# Side-chain choices in an antibody against a Bacteroidota acylphosphatase

The target is an acylphosphatase from an unclassified Bacteroidota organism, possibly one domain of the full protein. The binder is an antibody Fv, and its site is mainly one target helix and the loop that follows it.

Target: MNSVSRVRIVITGNAQRVGFRHRAFQAAVALGITGKAMYVDQSLVIEAEGNDSDLGMFISWCHKGPAGSVIDNIEVVAIEKLHSKSFDIVSGVLAAKPLVTINV

Starting antibody: VH: QVQLLQSGAELVRPGSSVKISCKASGYTFTDYDMHWVKQRPGQGLEWIGQIRPADGNTHYNGNFRDKATLTADKSSSTAYMHLSSLTSEDSAVYFCAREDSSSFALDYWGQGTLVTVSA VL: DIQMTQSPASLSVSVGETVTITCRASENIYKLLIWYQQKQGKSPQLLVYAASNLADGVPSRFSGSGSGTQYSLKINSLQSEDFGSYYCQHILTPPGTFGAGTKLEIK

Computed backbone of the complex, before any changes:
């Protein structure tokens, strides 16, 4: 019933210009979501872990976005749980590297 | 006592526009998003869009992007929906509804505003 | 857009019967499923939120359940005031689409 899940959320648009990463941290803390948020090239990448309804609310928040956001695309993919204890901001902007697709 | 009081029925001609108001009372207007929902006679509910009154942020159903414009006046605690280029397909009852900040459900609804588009 | 498929479209039942209405989402909506009741000529009213939580003042004969893509609303021991239309809605992503509705009629 209250199972814990983890998702990767990839948001394209103007996330860096509107401070989306920090606002996502604030939303995650308010909802009890753990994981991390980072900028990768032009994207905001969030890993979010929590119970289904809280995770749903966090995903819903991401679709609405903070003030001034322009969201070109949001992709949400289920990923393996890590049992994260906090929600962390990864500073800076990372360069994208080819990733091996995990078969789920 | 949360209340959403909508403006009265409208009878309008094709090609014209109408602006429907939704006056909120009994709560802090800027703490809750406002949604708008269409219901054609004998039909189901259709989501039009939502507005966050605190900063004016909006989201629209694609079917209504060129039809509806949502605004909010914080000083009068009133949300508005402007419908343009009216056709007979726009004849419906239009509801405003408040989104609860905890559940994200539409917990309080206005009484509805009937818009009739008639030649 | 996430599509909500609600069934049945209508149901003719007697007072005292138990009714189940279902909604299927086209993708996982993470229990962000809302049920509304609309009596003829009135505004919709919130019934259930987050799939299974009863709104304040809703009789305990109503219950919601489900997860993932499949959800249901159950009405035990139907009362005369329960007749009307019922709608599900997801609120995961804009647009927050509604199911087509279920009209519950007296048999």
């Amino acid at each position: 019933m209250n199972s814990v899940s983890r998702v990767r959320i990839v948001i394209t648009g103007n996330a860096q210009r509107v401070g989306f990463r920090h606002r996502a941290f604030q939303a995650a803390v308010a909802l009890g979501i753990t994981g991390k948020a980072m900028y990768v090239d032009q994207s905001l990448v969030i890993e979010a872990e929590g119970n289904d309804s809280d995770l749903g609310m966090f995903i819903s928040w991401c679709h609405k976005g903070p003030a001034g956001s322009v969201i070109d695309n949001i992709e949400v993919v289920a990923i393996e749980k890590l049992h994260s204890k906090s929600f962390d901001i990864v500073s800076g902007v990372l360069a994208a590297k080819p990733l091996v697709t995990i078969n789920v | 006592q949360v209340q959403l009081l909508q403006s009265g029925a409208e009878l309008v001609r094709p090609g014209s526009s109408v602006k429907i108001s939704c006056k909120a009372s009994g709560y802090t207007f800027t703490d809750y998003d406002m949604h708008w929902v269409k219901q054609r006679p004998g039909q189901g509910l259709e989501w039009i869009g939502q507005i966050r009154p605190a900063d004016g942020n909006t989201h629209y159903n694609g079917n209504f992007r060129d039809k509806a414009t949502l605004t909010a006046d914080k000083s009068s605690s009133t949300a508005y929906m402007h419908l343009s280029s009216l056709t007979s397909e726009d004849s419906a009852v239009y509801f405003c509804a408040r989104e609860d900040s905890s559940s994200f459900a539409l917990d309080y609804w206005g009484q509805g505003t009937l818009v009739t588009v008639s030649a | 857009d996430i599509q909500m498929t609600q069934s049945p479209a209508s149901l003719s039942v007697s007072v005292g019967e138990t009714v189940t209405i279902t909604c299927r989402a086209s993708e996982n909506i993470y229990k962000l499923l809302i049920w509304y009741q609309q009596k003829q000529g009135k505004s919709p009213q919130l019934l259930v939120y987050a799939a299974s939580n009863l709104a304040d003042g809703v009789p305990s004969r109503f219950s919601g359940s489900g997860s993932g893509t499949q959800y249901s609303l159950k009405i035990n021991s139907l009362q005369s005031e329960d007749f009307g239309s019922y709608y599900c809605q997801h609120i995961l992503t804009p647009p927050g689409t509604f199911g087509a509705g279920t009209k519950l009629e007296i048999k």

Numbering runs sequentially along each chain, with antibody residues marked heavy or light. All structures and outcomes here come from prediction rather than from measurement. Each variant is built on and compared with the reference, meaning the best design so far.

## 1. Heavy S102K and heavy F104Y

In CDR-H3, heavy S102 only grazes target M57, while heavy F104 rests against target M57 and S60. The double substitution comes out ahead in the prediction and becomes the reference.

Lysine still just brushes M57, and tyrosine keeps the ring's partners. The contacts don't explain the gain, and neither substitution can be credited separately.

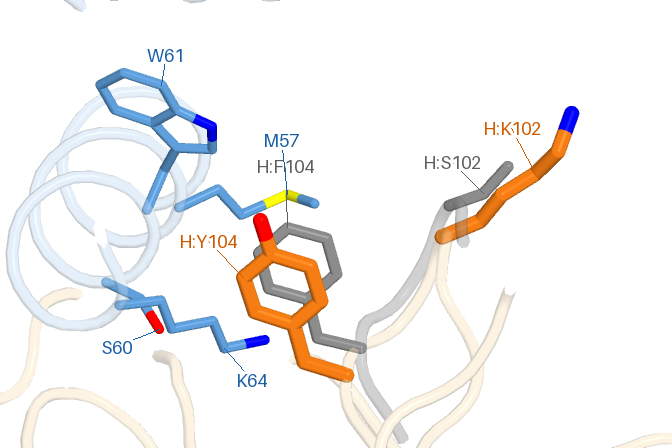
Heavy S102K and F104Y near target M57, S60, W61 and K64, with old side chains gray, new ones orange and target residues blue. The close-ups each come from a single predicted structure, whose polar contacts are dashed; the text goes by what most predictions agree on, which may be fewer bonds.

## 2. Light L32Q and light L92F

Light L32, in CDR-L1, lies against target G56 and M57; light L92, in CDR-L3, covers target G56 and I59. The result is a predicted loss, so the reference stays.

Glutamine keeps its position's packing and hydrogen-bonds to the target S53 backbone, and light K31 gains a hydrogen bond to target N2. Phenylalanine touches I59 but loses G56. The ring may fit the helix poorly, though this pair alone cannot assign blame.

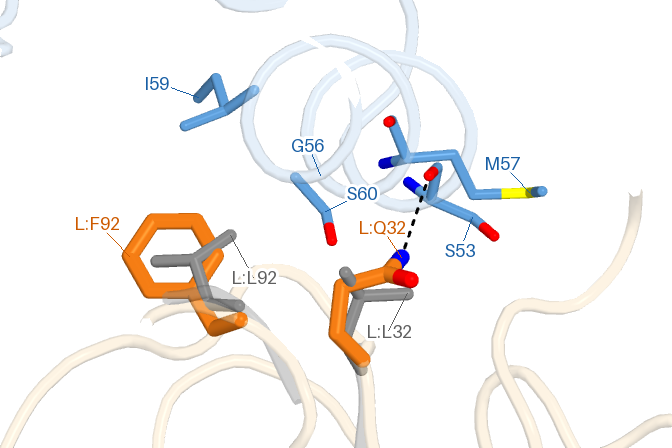
Light L32Q and L92F beside target S53, G56, M57, I59 and S60.

## 3. Heavy Y104N and light Y30T

Heavy Y104 contacts target M57 and S60, and light Y30, in CDR-L1, spreads over target L55, G56 and I59. This variant falls far behind in the prediction and is dropped.

No reliable binding arrangement emerges, so new contacts cannot be read. Losing two aromatic rings plausibly removes too much packing surface.

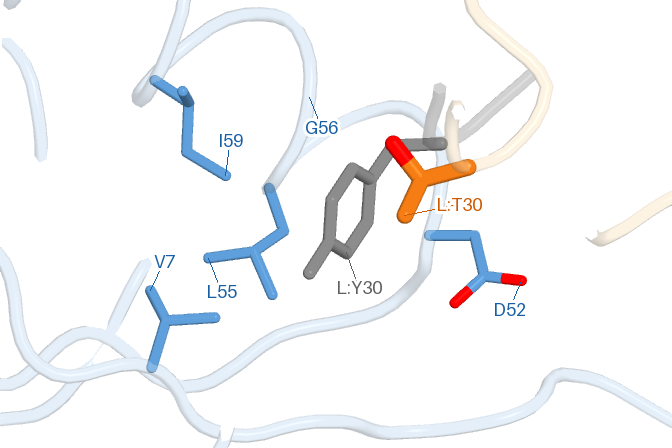
Light Y30T laid onto the earlier design's pose, near target V7, D52, L55, G56 and I59.

## 4. Heavy R52E and heavy Y104W

Heavy R52, in CDR-H2, hydrogen-bonds to the backbone of target G65, while heavy Y104 sits on target M57 and S60. A large predicted loss follows, and neither substitution is kept.

The model cannot place the antibody with confidence. Glutamate cannot donate a hydrogen bond to a backbone carbonyl as arginine can, and tryptophan may crowd the helix. Either or both could be responsible.

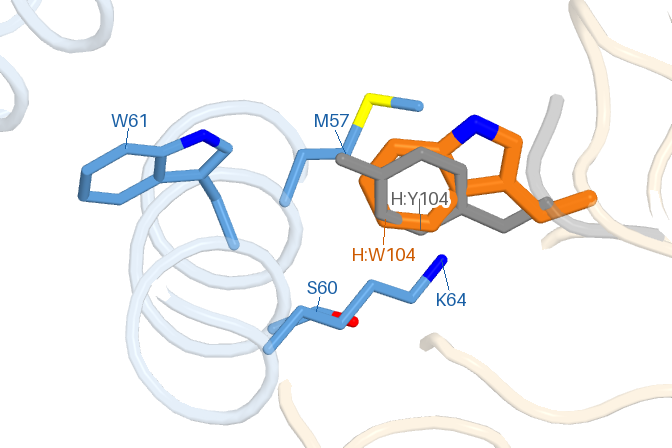
Heavy Y104W beside target M57, S60, W61 and K64.

## 5. Light L92I

Light L92 packs against target G56 and I59. With isoleucine there, the prediction is about level, and leucine stays.

Isoleucine reaches both partners, suggesting that this spot accepts either branching pattern in an aliphatic side chain of this size.

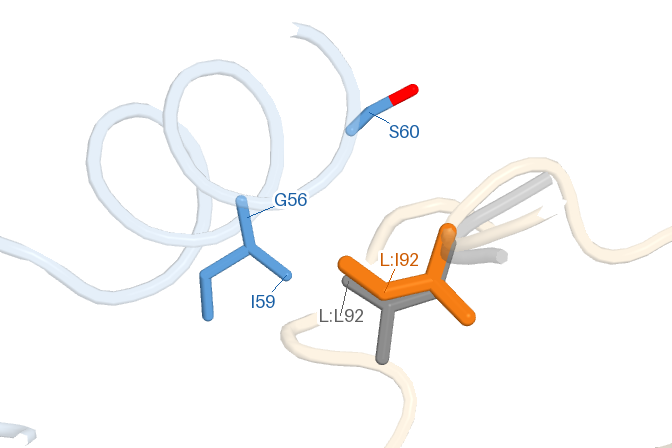
Light L92I next to target G56, I59 and S60.

## 6. Light L32Q

Light L32 touches target G56 and M57. Made alone, the substitution brings a predicted gain and is carried forward.

Glutamine preserves that packing and hydrogen-bonds to the target S53 backbone. Heavy Y104 also picks up target K64, and the light L92 backbone bonds to target S60. The amide probably helps by supplying a polar partner that leucine cannot. Since variant 2 differs only by light L92F, the phenylalanine accounts for that earlier loss.

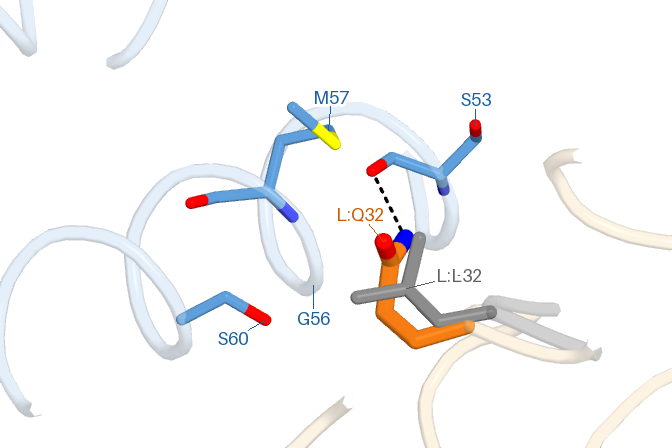
Light L32Q with target S53, G56, M57 and S60.

## 7. Light K31S

In the current reference, light K31 leans on target S53. The prediction hardly moves, and lysine is retained.

Serine makes the same contact, so lysine's length and charge appear to add little here.

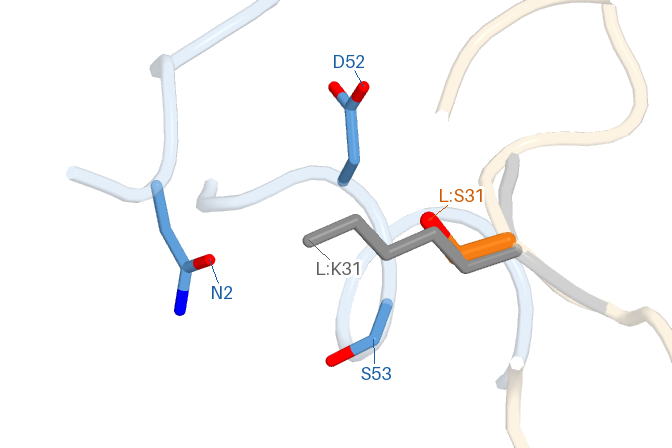
Light K31S near target N2, D52 and S53.

## 8. Heavy K102R and light Y30A

Heavy K102 skims target M57, whereas light Y30 covers target V7, L55, G56 and I59. The pair comes out far behind in the prediction and is set aside.

Its placement on the target is uncertain. Removing a well-packed ring seems a likelier cause than exchanging two positive residues at a marginal contact, but the effects are not separated.

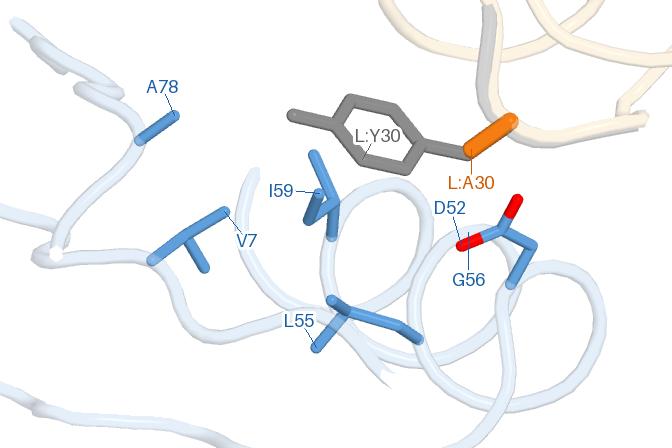
Light Y30A laid onto the earlier design's pose, with target V7, D52, L55, G56, I59 and A78.

## 9. Light Y30Q

Only light Y30 changes, the residue lying across target V7, L55, G56 and I59. The predicted loss is large, and tyrosine stays.

Changing this one residue is enough to leave no trustworthy complex. Glycine leaves an opening on a helix surface, here bordered by hydrophobic side chains. A broad ring can probably fill it in a way that a flexible, polar glutamine cannot.

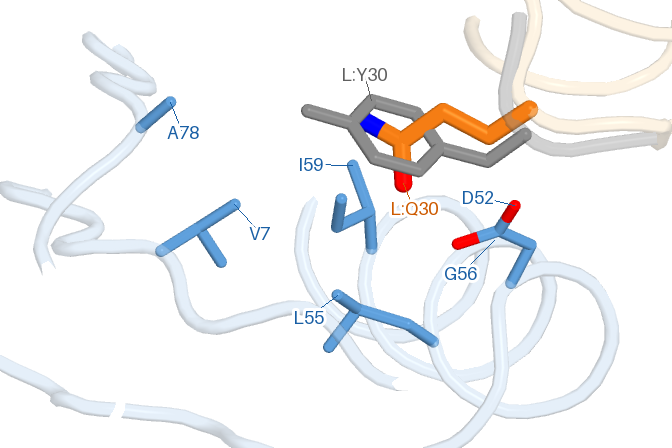
Light Y30Q among target V7, D52, L55, G56, I59 and A78.

## 10. Light T93R

Light T93, in CDR-L3, rests on target H63. Arginine comes out ahead in the prediction, making this the new reference.

H63 remains its only partner, so the contacts offer no clear explanation. Arginine's long chain and flat guanidinium group may lie more favorably against the histidine ring.

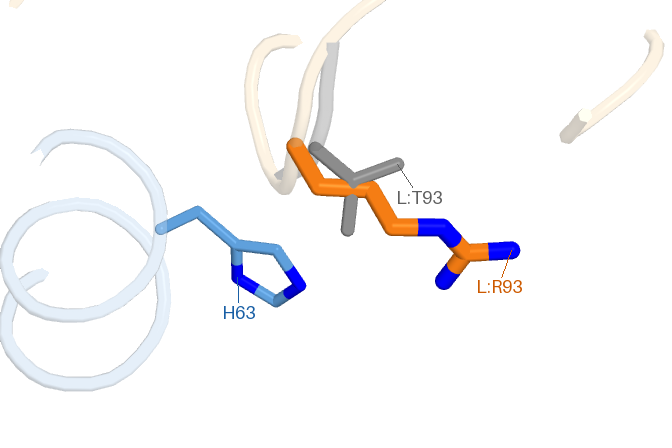
Light T93R beside target H63.

## 11. Heavy E99W

Heavy E99, in CDR-H3, forms a salt bridge with target K64. Tryptophan gives a predicted loss and is not adopted.

The new ring packs against K64, while heavy Y104 loses that lysine and gains a hydrogen bond to the target M57 backbone. These contacts apparently do not make up for the missing charge pair.

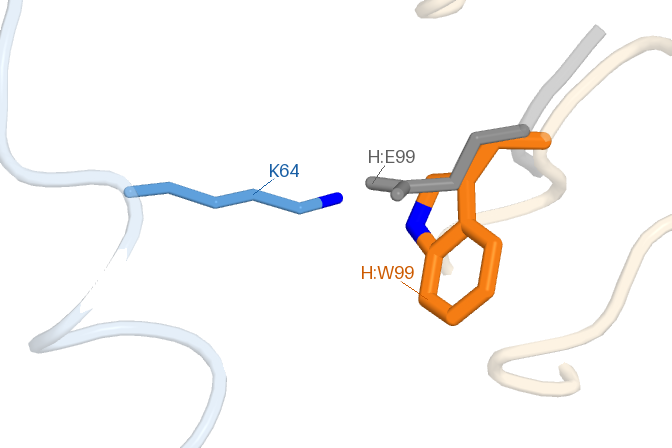
Heavy E99W next to target K64.

## 12. Light Y30G and light Q32M

Light Y30 contacts target V7, L55, G56 and I59; light Q32 bonds to the target S53 backbone and touches G56 and M57. The prediction puts this variant far behind, leaving the reference unchanged.

No dependable pose is found. Glycine removes the ring and methionine removes the amide. Variant 9 suggests the ring's loss could suffice, so methionine's own effect is unknown.

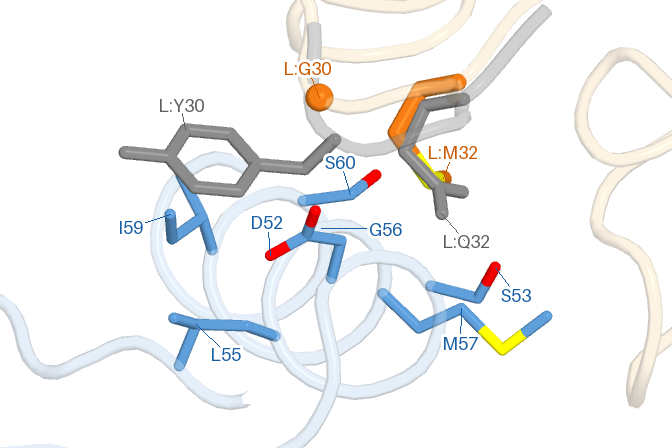
Light Y30G and Q32M near target D52, S53, L55, G56, M57, I59 and S60.

## 13. Heavy E99W and light Y30T

Heavy E99 pairs with target K64, and light Y30 covers the patch around target G56. Together the substitutions produce a large predicted loss and are discarded.

The antibody's position is again unresolved. Heavy E99W alone costs less and still gives an interpretable complex, so the further damage points to light Y30T.

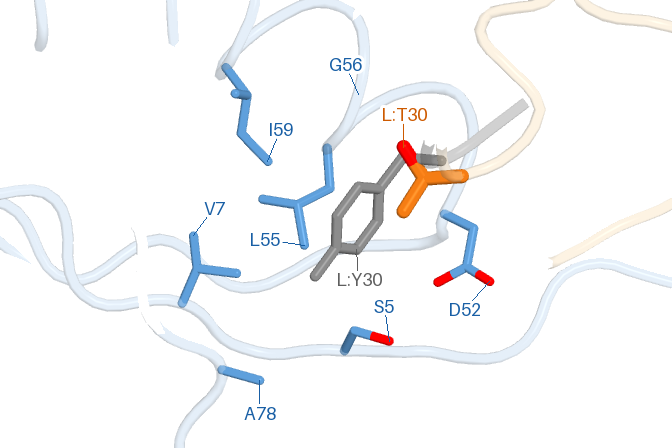
Light Y30T laid onto the earlier design's pose, near target V7, D52, L55, G56 and I59.

## 14. Light I91A

Light I91, in CDR-L3, hydrogen-bonds to target S60 through its own backbone. The predicted outcome is essentially unchanged, and isoleucine remains.

Alanine keeps the bond, although light P94 loses contact with target H63. A main-chain interaction would explain why trimming this side chain matters little.

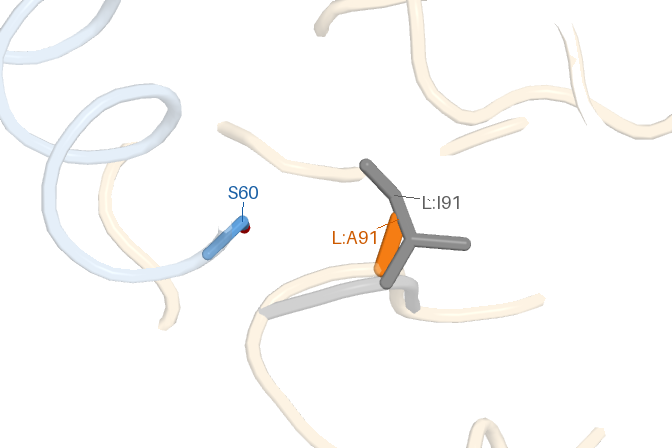
Light I91A beside target S60.

## 15. Light R93L

Light R93 lies against target H63. Leucine comes out behind in the prediction, so arginine is kept.

Leucine actually touches more of the target, reaching I59, H63 and I74, and heavy H59 also meets H63. The added contacts don't explain the loss; arginine's shape or charge may suit this spot better than hydrophobic packing does.

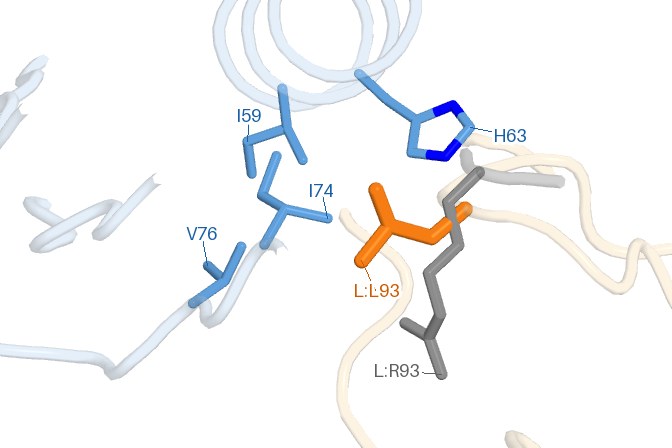
Light R93L with target I59, H63, I74 and V76.

## What this target wants from a binder

The best design overall is variant 10, carrying heavy S102K and F104Y with light L32Q and T93R. It comes out far ahead of the start in the prediction, with a confidently modelled interface.

Final antibody: VH: QVQLLQSGAELVRPGSSVKISCKASGYTFTDYDMHWVKQRPGQGLEWIGQIRPADGNTHYNGNFRDKATLTADKSSSTAYMHLSSLTSEDSAVYFCAREDSKSYALDYWGQGTLVTVSA VL: DIQMTQSPASLSVSVGETVTITCRASENIYKQLIWYQQKQGKSPQLLVYAASNLADGVPSRFSGSGSGTQYSLKINSLQSEDFGSYYCQHILRPPGTFGAGTKLEIK

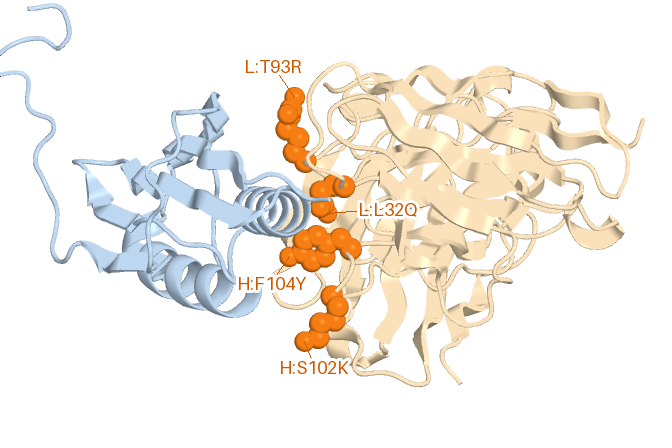
The final complex, with the target pale blue, the binder pale orange and side chains that differ from the start as orange spheres.

Most clearly, the predictions favor tyrosine at light 30, covering target V7, L55, G56 and I59. Around it they favor glutamine at light 32 for the target S53 backbone, leucine or isoleucine at light 92, and arginine at light 93 against target H63. Light 31 tolerates serine and light 91 tolerates alanine.

On the heavy chain, they favor glutamate at 99 opposite target K64, and K102 together with Y104, whose ring spans target M57, S60 and K64. In the final model, heavy R52 bonds to the backbone of target K64, G65 and P66, and heavy D55 to that of G68, though neither residue is tested alone.

The predictions argue against small or nonaromatic polar residues at light 30, phenylalanine at light 92, leucine at light 93, and trading the heavy E99 salt bridge for bulk.